Mutations in a minibinder against a Leptospira PF11827 family protein

The starting design was a 75-residue, three-helix minibinder that lay against a patch of loops on its target, a PF11827 family protein from Leptospira. All structures here were modelled, so every effect on binding is a prediction and none is a measurement.

Target sequence: MKRSVLLILLSSLLLSLSFCKKEEKPVLETEKPLFEKVLSENDKIIRLLLTTEDVSPDVSGLISSLNSLAEAKGGLESSALEMKNVLEGAKSSDVKISFEAYSKFSEVLANTMKIHRLQSERNRFYCPMVKKTWVFSGIKILNPYAPDMRDCGDLIP

Starting binder sequence: DPEVEHYYNKYIYFKKKFLQYKKLSETNPEKFKALMKRDNGREPTEEKMKRGVGLQKDQYMYRKKEYEEAVKRAQ

The predicted pose of the binder on its target:
């Protein structure tokens, strides 16, 4: 009787521990081209910022690509929703607010790329003078936030 | 040490750039304006020309500090 009660209590405890832990969803093959679309929409924003001076980016295409990524309901869903949420502040007409939000979006994007090994020839960059992050194709330092310091940045591994 | 070499190269690059900006701003304003246009992709305003040397000094000093910290870490 005491031995049987102990086995029942141990089994219940083990079941509770298993139930509290959830495995993370894998990245789906259908998510990979959707994530590439996010990266390419982001590249377009960087190219536009490099040709303008202190103008809030139009993030509507980027948000649309994040919606499509989240709708795949795979391993990137939570990251896509987080990026979309952070990116809402980039809609601001106040460039300081917009750039800060876009930089926070870039941090989430860069972390997502690294965690899931989805670099696709994009790299993370950081400028300590403006304290902002961006993601862009290639290795060249082209700071989208600093029209007077385009070469301010570090490639972050 | 590859880390020390990386930060040394960055420090030297921005040191040279700051010294070039400073020299041209003092001796040849037309060439200084052309240099800023090349570096930043558009013709600078007079305000940006006045600030440009200071911005390069700030980046040079920051990269110097980074190099000095990398040397300490390698010790």
């Amino acid at each position: 009787m005491k031995r049987s009660v102990l086995l029942i209590l141990l089994s219940s405890l083990l079941l509770s521990l298993s139930f509290c832990k959830k495995e993370e969803k894998p990245v789906l093959e259908t998510e990979k081209p959707l994530f590439e679309k996010v990266l390419s929409e982001n590249d377009k924003i960087i190219r536009l910022l490099l040709t303008t001076e202190d103008v809030s980016p139009d993030v509507s295409g980027l948000i649309s690509s994040l919606n499509s990524l989240a709708e795949a309901k795979g391993g990137l869903e939570s990251s896509a929703l987080e990026m979309k949420n952070v990116l809402e502040g980039a809609k601001s007409s106040d460039v300081k607010i917009s750039f800060e939000a876009y930089s926070k979006f870039s941090e989430v994007l860069a972390n997502t790329m690294k965690i899931h090994r989805l670099q696709s020839e994009r790299n993370r960059f950081y400028c300590p003078m403006v304290k902002k992050t961006w993601v862009f194709s290639g290795i060249k330092i082209l700071n989208p936030y600093a029209p007077d310091m385009r070469d301010c940045g570090d490639l972050i591994p | 040490d590859p880390e020390v070499e990386h930060y040394y190269n960055k420090y030297i690059y921005f040191k040279k750039k700051f010294l070039q900006y400073k020299k041209l701003s003092e001796t040849n304003p037309e060439k200084f304006k052309a240099l800023m246009k090349r570096d930043n992709g558009r013709e600078p305003t007079e305000e940006k020309m006045k600030r440009g040397v200071g911005l390069q000094k700030d980046q040079y000093m920051y990269r110097k500090k980074e190099y000095e910290e990398a040397v300490k870490r390698a010790q």

The patch was acidic, with target Glu53, Asp148, Asp151 and Asp154 set among the nonpolar Pro128, Met129, Pro147, Met149 and Cys152. On the binder's first helix, Tyr13, Phe14 and Lys17 gathered around target Asp151, while Lys10 reached target Asp154 and the Gly153 backbone. Binder Asn40, on the second helix, rested against target Pro147 and Asp148, and loop residue Arg42 paired with target Glu53.

On the binder's third helix, Lys48 formed salt bridges with target Glu53 and Asp148, and Leu55, Gln59 and Tyr62 lay across the nonpolar residues. Binder Arg63 paired with target Asp154, and binder Glu66 sat near that same negative charge.

1. The mutation p.Gln59Ala made the binder more likely to bind, by the model. On the third helix, the glutamine had leaned on target Cys152, whereas the alanine met target Met129 and Met149. Binder Arg63 also gained a hydrogen bond to the target Gly153 backbone, although binder Asn40 and Arg42 slipped off target Pro147 and Thr52, respectively. A small nonpolar side chain probably let the helix settle more comfortably than a long amide did. This variant became the best design so far.

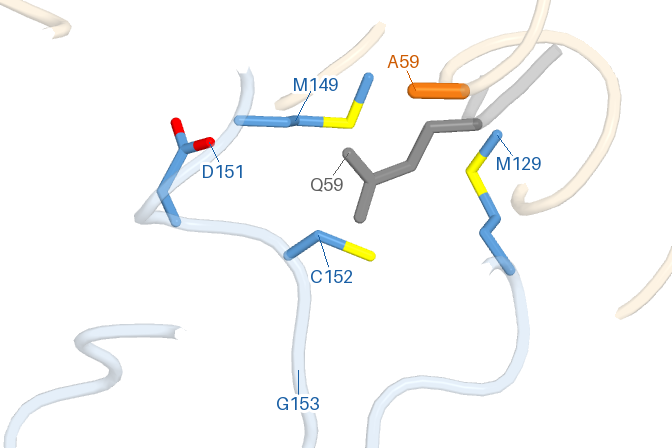
Binder p.Gln59Ala, with the old side chain gray, the new one orange, and target Met129, Met149, Asp151, Cys152 and Gly153 blue. In every panel, a dashed line is a polar contact in that particular model; the description keeps to bonds found in a majority of the models.

2. With p.Arg38Lys/p.Glu46Pro/p.Gln56Glu, the binder was predicted to be much less likely to bind. Positions 38 and 46 made no lasting target contact before or after. On the third helix, Gln56 had grazed target Asp148 and Met149, and its replacement put a negative charge near target Asp151. Binder Ala59 lost its methionine contacts, and binder His6 lost a hydrogen bond to target Asp154. Repulsion was a plausible cause, but proline could also have disturbed the third helix.

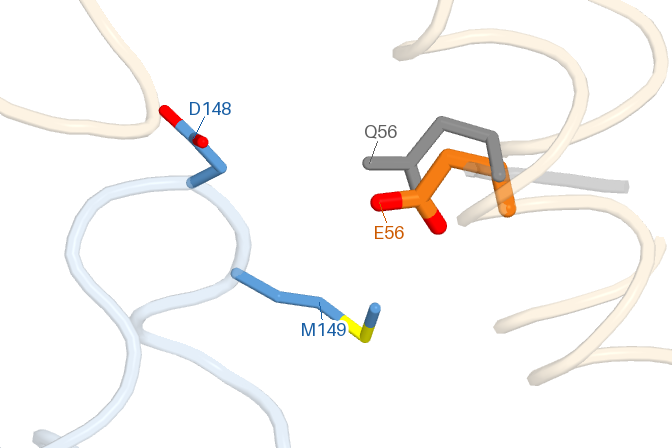
Binder p.Gln56Glu beside target Asp148 and Met149.

3. The combination p.Tyr13His/p.Asn40Lys/p.Tyr62Ser was predicted to be very harmful, and the binder could no longer be placed reliably. Tyr13 had hydrogen-bonded to target Asp151, Asn40 had rested on target Asp148, and Tyr62 had covered target Pro128 and Met129. Histidine has less reach than tyrosine and serine offers little nonpolar surface, but with every helix altered, no single mutation could be blamed.

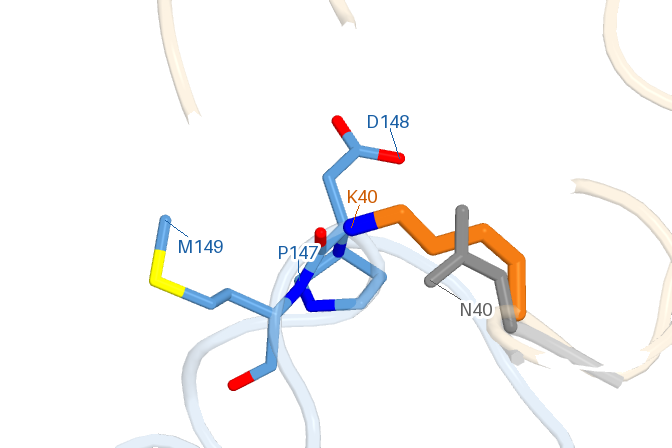
Binder p.Asn40Lys, overlaid on the earlier design's pose, with target Pro147, Asp148 and Met149.

4. For p.Lys10Arg/p.Lys17Phe/p.Arg42His, the model made binding far less likely and found no dependable arrangement of the complex. The mutations replaced Lys10, a hydrogen-bond donor to the target Gly153 backbone, along with Lys17 and Arg42, which had formed salt bridges with target Asp151 and Glu53. Losing positive charge opposite an acidic surface may have contributed, though the individual effects were not separated.

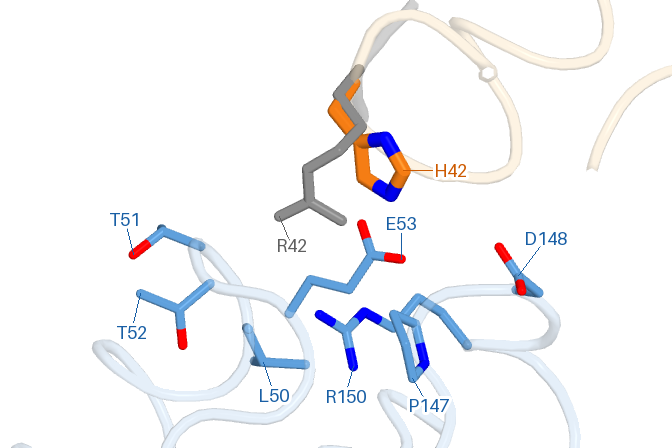
Binder p.Arg42His, overlaid on the earlier design's pose, with nearby target residues including Thr52, Glu53, Asp148 and Arg150.

5. On its own, p.Asn40Lys was predicted to be harmful. The lysine kept the contact with target Asp148 and even added a salt bridge to it, but binder Leu55 lost touch with target Met149. Binder Lys48 had already paired with that aspartate in the starting design, so another charge may have added little, while the longer side chain may have unsettled nearby packing.

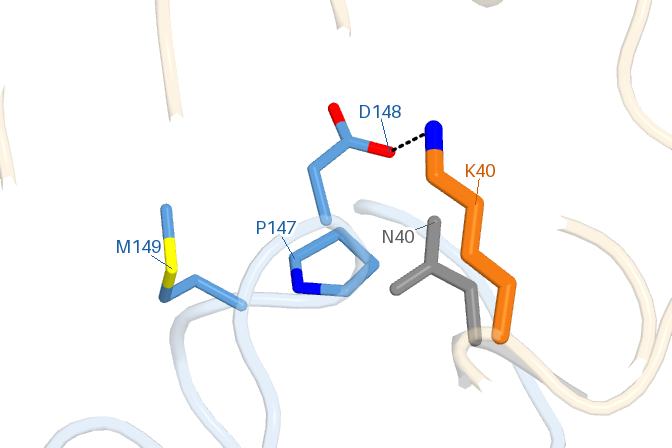
Binder p.Asn40Lys against target Pro147, Asp148 and Met149.

6. The model judged p.Lys31Ala harmless, with the likelihood of binding about unchanged. Neither side chain at this second-helix position made steady contact with the target, and alanine suits a helix well. The mutation was not carried forward.

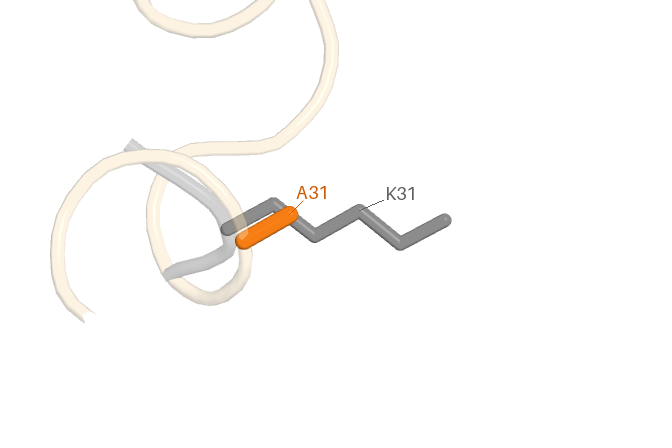
Binder p.Lys31Ala, with no target residue near enough to be drawn.

7. After p.Tyr62Ile, the binder was about as likely to bind as the best design so far, by the model. Isoleucine covered target Pro128 and Met129 as tyrosine had. Binder Asp58 picked up contact with target Met129, and binder Arg63 and Glu66 with target Pro128, without a net benefit. This third-helix position seemed to need nonpolar bulk more than a ring or hydroxyl. Tyrosine stayed in the best design so far.

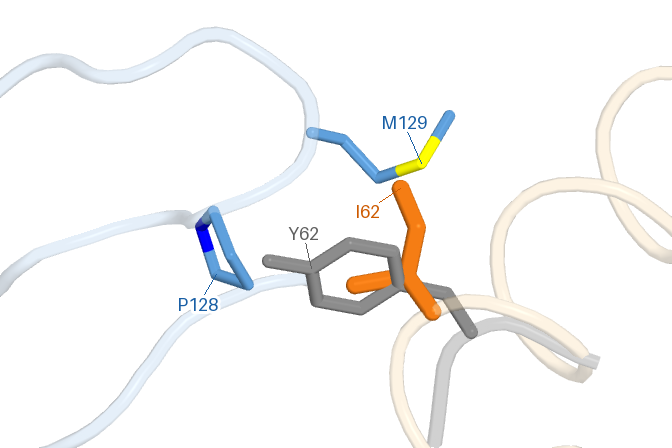
Binder p.Tyr62Ile over target Pro128 and Met129.

8. A large drop in the predicted likelihood of binding followed p.Arg63Lys. Lysine preserved the salt bridge with target Asp154 but lost arginine's hydrogen bond to the target Gly153 backbone, and binder His6 lost its bond to target Asp154. Charge alone was apparently not enough. Arginine's broad, flat end can engage the backbone and the carboxylate together, which is harder for lysine's compact amino group.

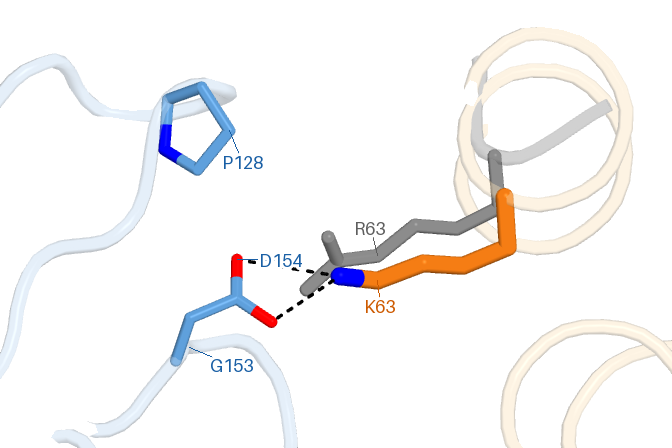
Binder p.Arg63Lys near target Pro128, Gly153 and Asp154.

9. The charge reversal p.Glu66Lys left the binder less likely to bind, by the model. It removed the like-charge pairing with target Asp154, but the lysine found no steady partner. Farther back along the third helix, Leu55 lost target Asp148 and Met149, and Ala59 lost target Met129. The contacts did not reveal why. One possibility was that the glutamate had helped position the helix or its neighbor Arg63.

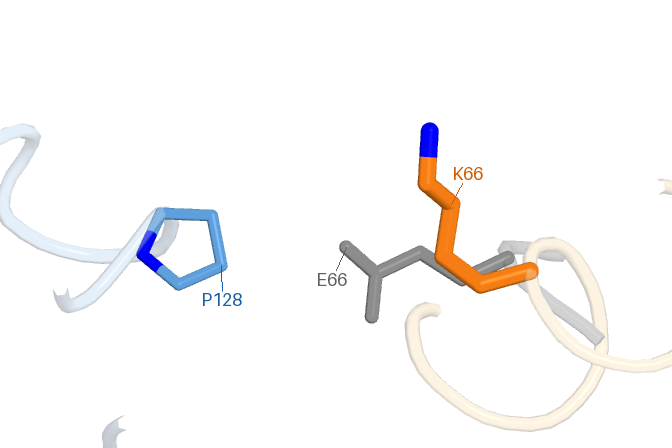
Binder p.Glu66Lys near target Pro128.

10. Together, p.Phe14His/p.Asn40Phe/p.Ala59Glu were predicted to be severely harmful, leaving the binder's position uncertain. Phe14 had lain against target Asp151, Asn40 against target Asp148, and Ala59 against target Met129 and Met149. A carboxylate among methionines and a bulky ring in place of asparagine were both plausible liabilities, as was the more polar ring at position 14.

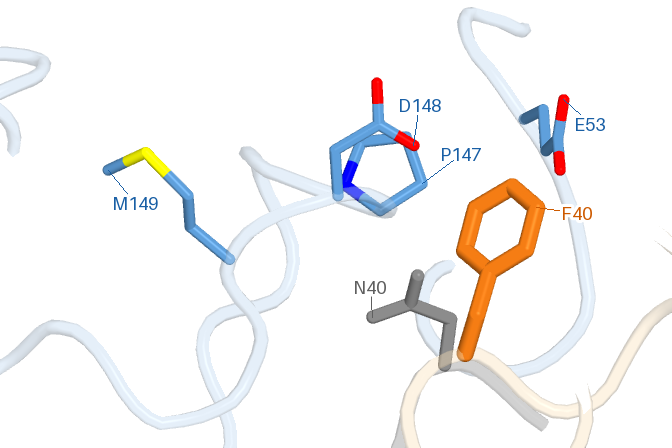
Binder p.Asn40Phe with target Glu53, Pro147, Asp148 and Met149.

11. By the model, p.Arg63Glu made binding much less likely, and no trustworthy complex emerged. Glutamate could supply neither arginine's hydrogen bond to the target Gly153 backbone nor its salt bridge with target Asp154. In the earlier pose it would have faced that aspartate with a like charge, which probably compounded the loss.

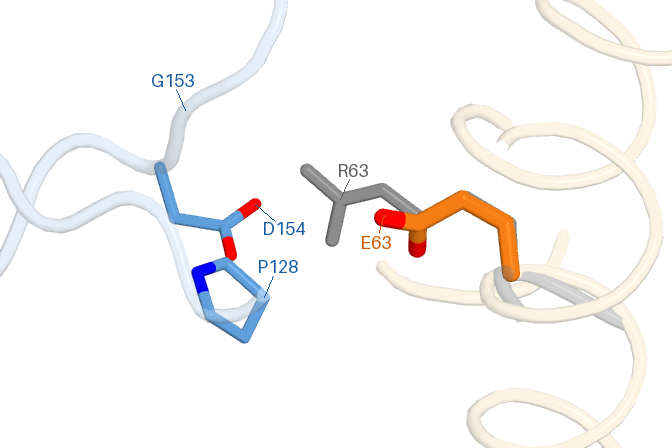
Binder p.Arg63Glu, overlaid on the earlier design's pose, with target Pro128, Gly153 and Asp154.

12. The single mutation p.Tyr13Glu was predicted to do great harm. Tyrosine had both rested against target Asp151 and hydrogen-bonded to it, whereas glutamate held no target contact. Binder Asn40 gained a bond to the target Arg150 backbone, but binder His6 lost target Asp154 and binder Ala59 lost the methionines. This first-helix position appeared to need a long hydrogen-bond donor, a role a carboxylate could not fill.

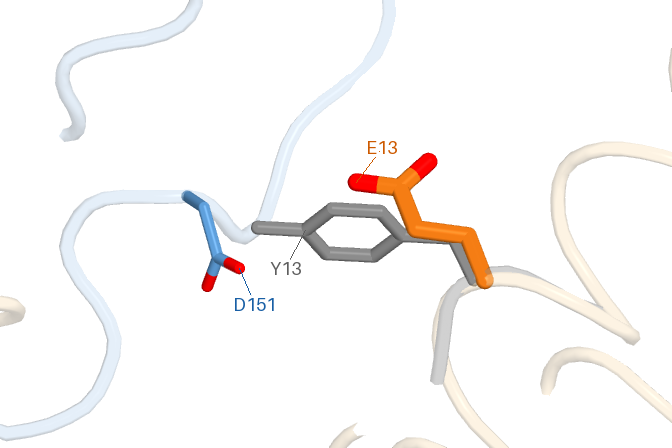
Binder p.Tyr13Glu opposite target Asp151.

13. The variant p.Lys10His/p.Asp58Val/p.Glu66Tyr was far less likely to bind, according to the model, which could not dock it with confidence. Lys10 had reached the target Gly153 backbone, Asp58 had only brushed target Met129, and Glu66 had sat near target Asp154. The shorter histidine may have failed to reach the backbone, but the other mutations could also have been responsible.

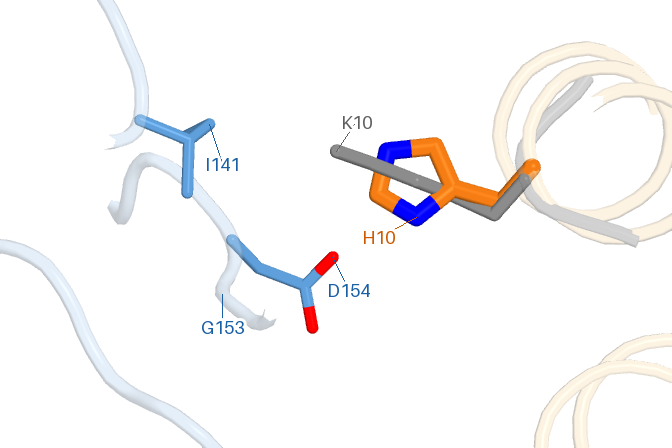
Binder p.Lys10His, overlaid on the earlier design's pose, with target Ile141, Gly153 and Asp154.

14. The set p.Arg42Met/p.Tyr62Ile/p.Arg63Tyr was predicted to be helpful. Met42 only skimmed target Thr51, giving up the salt bridge with target Glu53 but also escaping the like charge of target Arg150. Ile62 again covered target Pro128 and Met129. Tyr63 kept the hydrogen bond to the target Gly153 backbone, exchanged the salt bridge with target Asp154 for a hydrogen bond, and laid its ring against target Pro128 and Asp154.

Elsewhere, binder Phe14 gained target Met149 and Cys152, and binder Asn40 bonded to the target Asp148 backbone. Binder Glu66 no longer sat close to target Asp154, and binder Ala59 lost its methionine contacts. The isoleucine had been neutral alone, which pointed toward the other mutations or the combination, but none was isolated. All three were carried forward in the new best design so far.

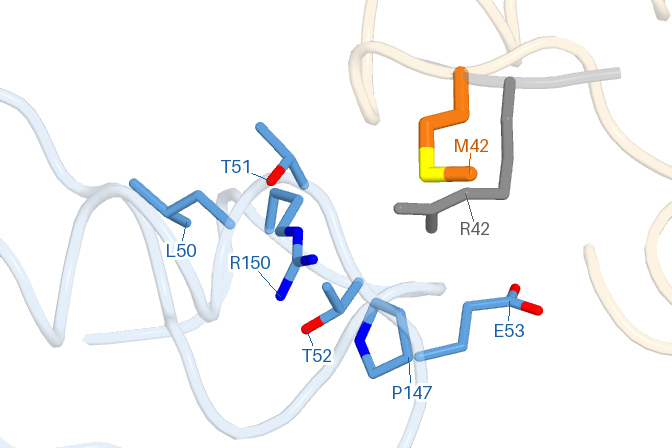
Binder p.Arg42Met among target residues including Thr51, Glu53, Pro147 and Arg150.

15. Made on that design, p.Asn40Phe sharply lowered the modelled likelihood of binding. Asparagine had hydrogen-bonded to the backbone of target Asp148 and Arg150. Phenylalanine still touched those residues and added target Met149, but could not make the bonds. Taken with the lysine result, this suggested that the site suited a compact polar side chain.

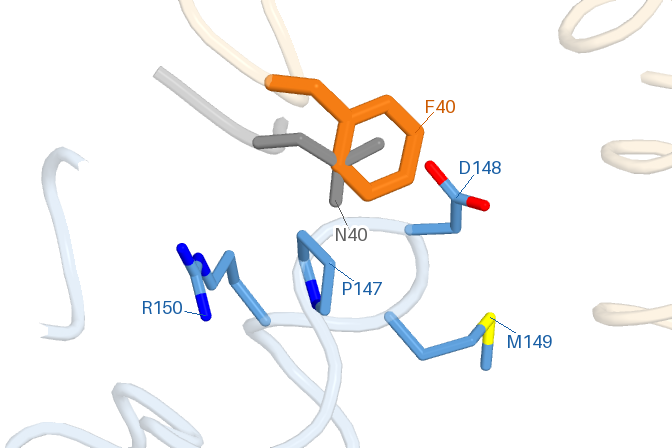
Binder p.Asn40Phe against target Pro147, Asp148, Met149 and Arg150.

16. The model rated p.Pro29Leu/p.Met36Gln/p.Glu66Gln as harmful. Positions 29 and 36, on the second helix, had no steady target contact in either form, and Gln66 lost only the glutamate's faint touch on target Pro128. The contacts did not explain the result, although an effect on the binder's own fold was possible.

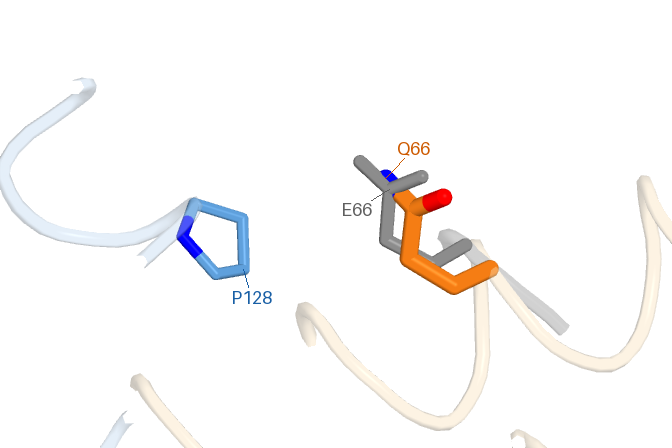
Binder p.Glu66Gln near target Pro128.

17. With p.Phe14Trp/p.Phe18Tyr/p.Glu66Gln, the binder was less likely to bind, by the model. Trp14 met target Met149, Asp151 and Cys152 as phenylalanine had, while Tyr18, like Phe18, stayed off the target, and Gln66 lost the light contact with target Pro128. Binder Asp58 and Ala59 gained target Met129, and binder Gln56 lost target Met149. The larger ring may have shifted the fit, but the glutamine shared with the previous variant was also a suspect.

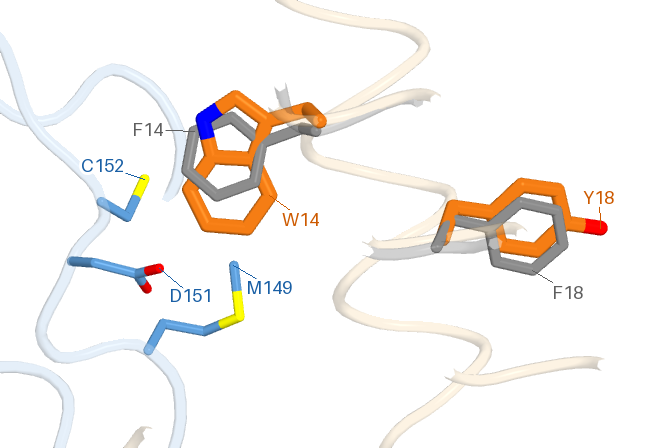
Binder p.Phe14Trp/p.Phe18Tyr with target Met149, Asp151 and Cys152.

The best design overall was variant 14, which carried p.Arg42Met/p.Gln59Ala/p.Tyr62Ile/p.Arg63Tyr. Its interface was modelled with confidence, and it was predicted to be more likely to bind than the starting design.

Final binder sequence: DPEVEHYYNKYIYFKKKFLQYKKLSETNPEKFKALMKRDNGMEPTEEKMKRGVGLQKDAYMIYKKEYEEAVKRAQ

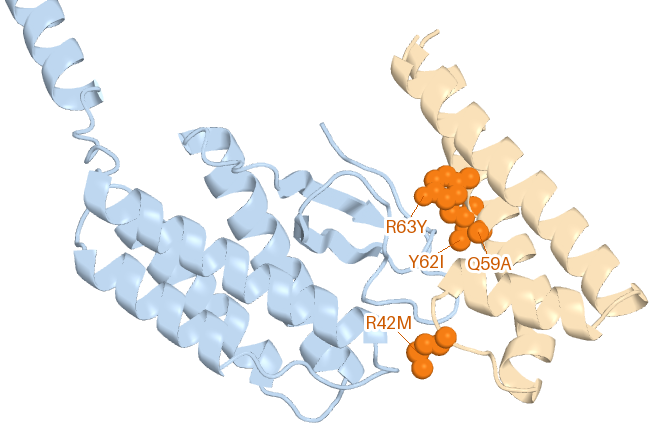
The final complex, with the target pale blue, the binder pale orange, and side chains that differ from the start shown as orange spheres.

The predictions favored a binder that met this target's acidic loops with well-placed hydrogen-bond donors. Binder Tyr13 and Lys17 held target Asp151, binder His6 and Lys10 reached target Asp154 and Gly153, and binder Lys48 and Arg51 paired with target Asp148. Binder position 63 did best with a broad side chain, tyrosine or arginine, that engaged both the target Gly153 backbone and Asp154. Position 40 favored asparagine, compact and able to bond to the target backbone.

Over target Pro128, Met129, Met149 and Cys152, the predictions favored a nonpolar face, with binder Phe14 and Leu55, a small alanine at 59, and isoleucine or tyrosine at 62. They argued against glutamate at 13 or 63, and possibly at 56 or 59, and against lysine or phenylalanine at 40. Extra positive charge was no sure gain, and binder Glu66 was best left alone, since every variant that replaced it was predicted to fare worse.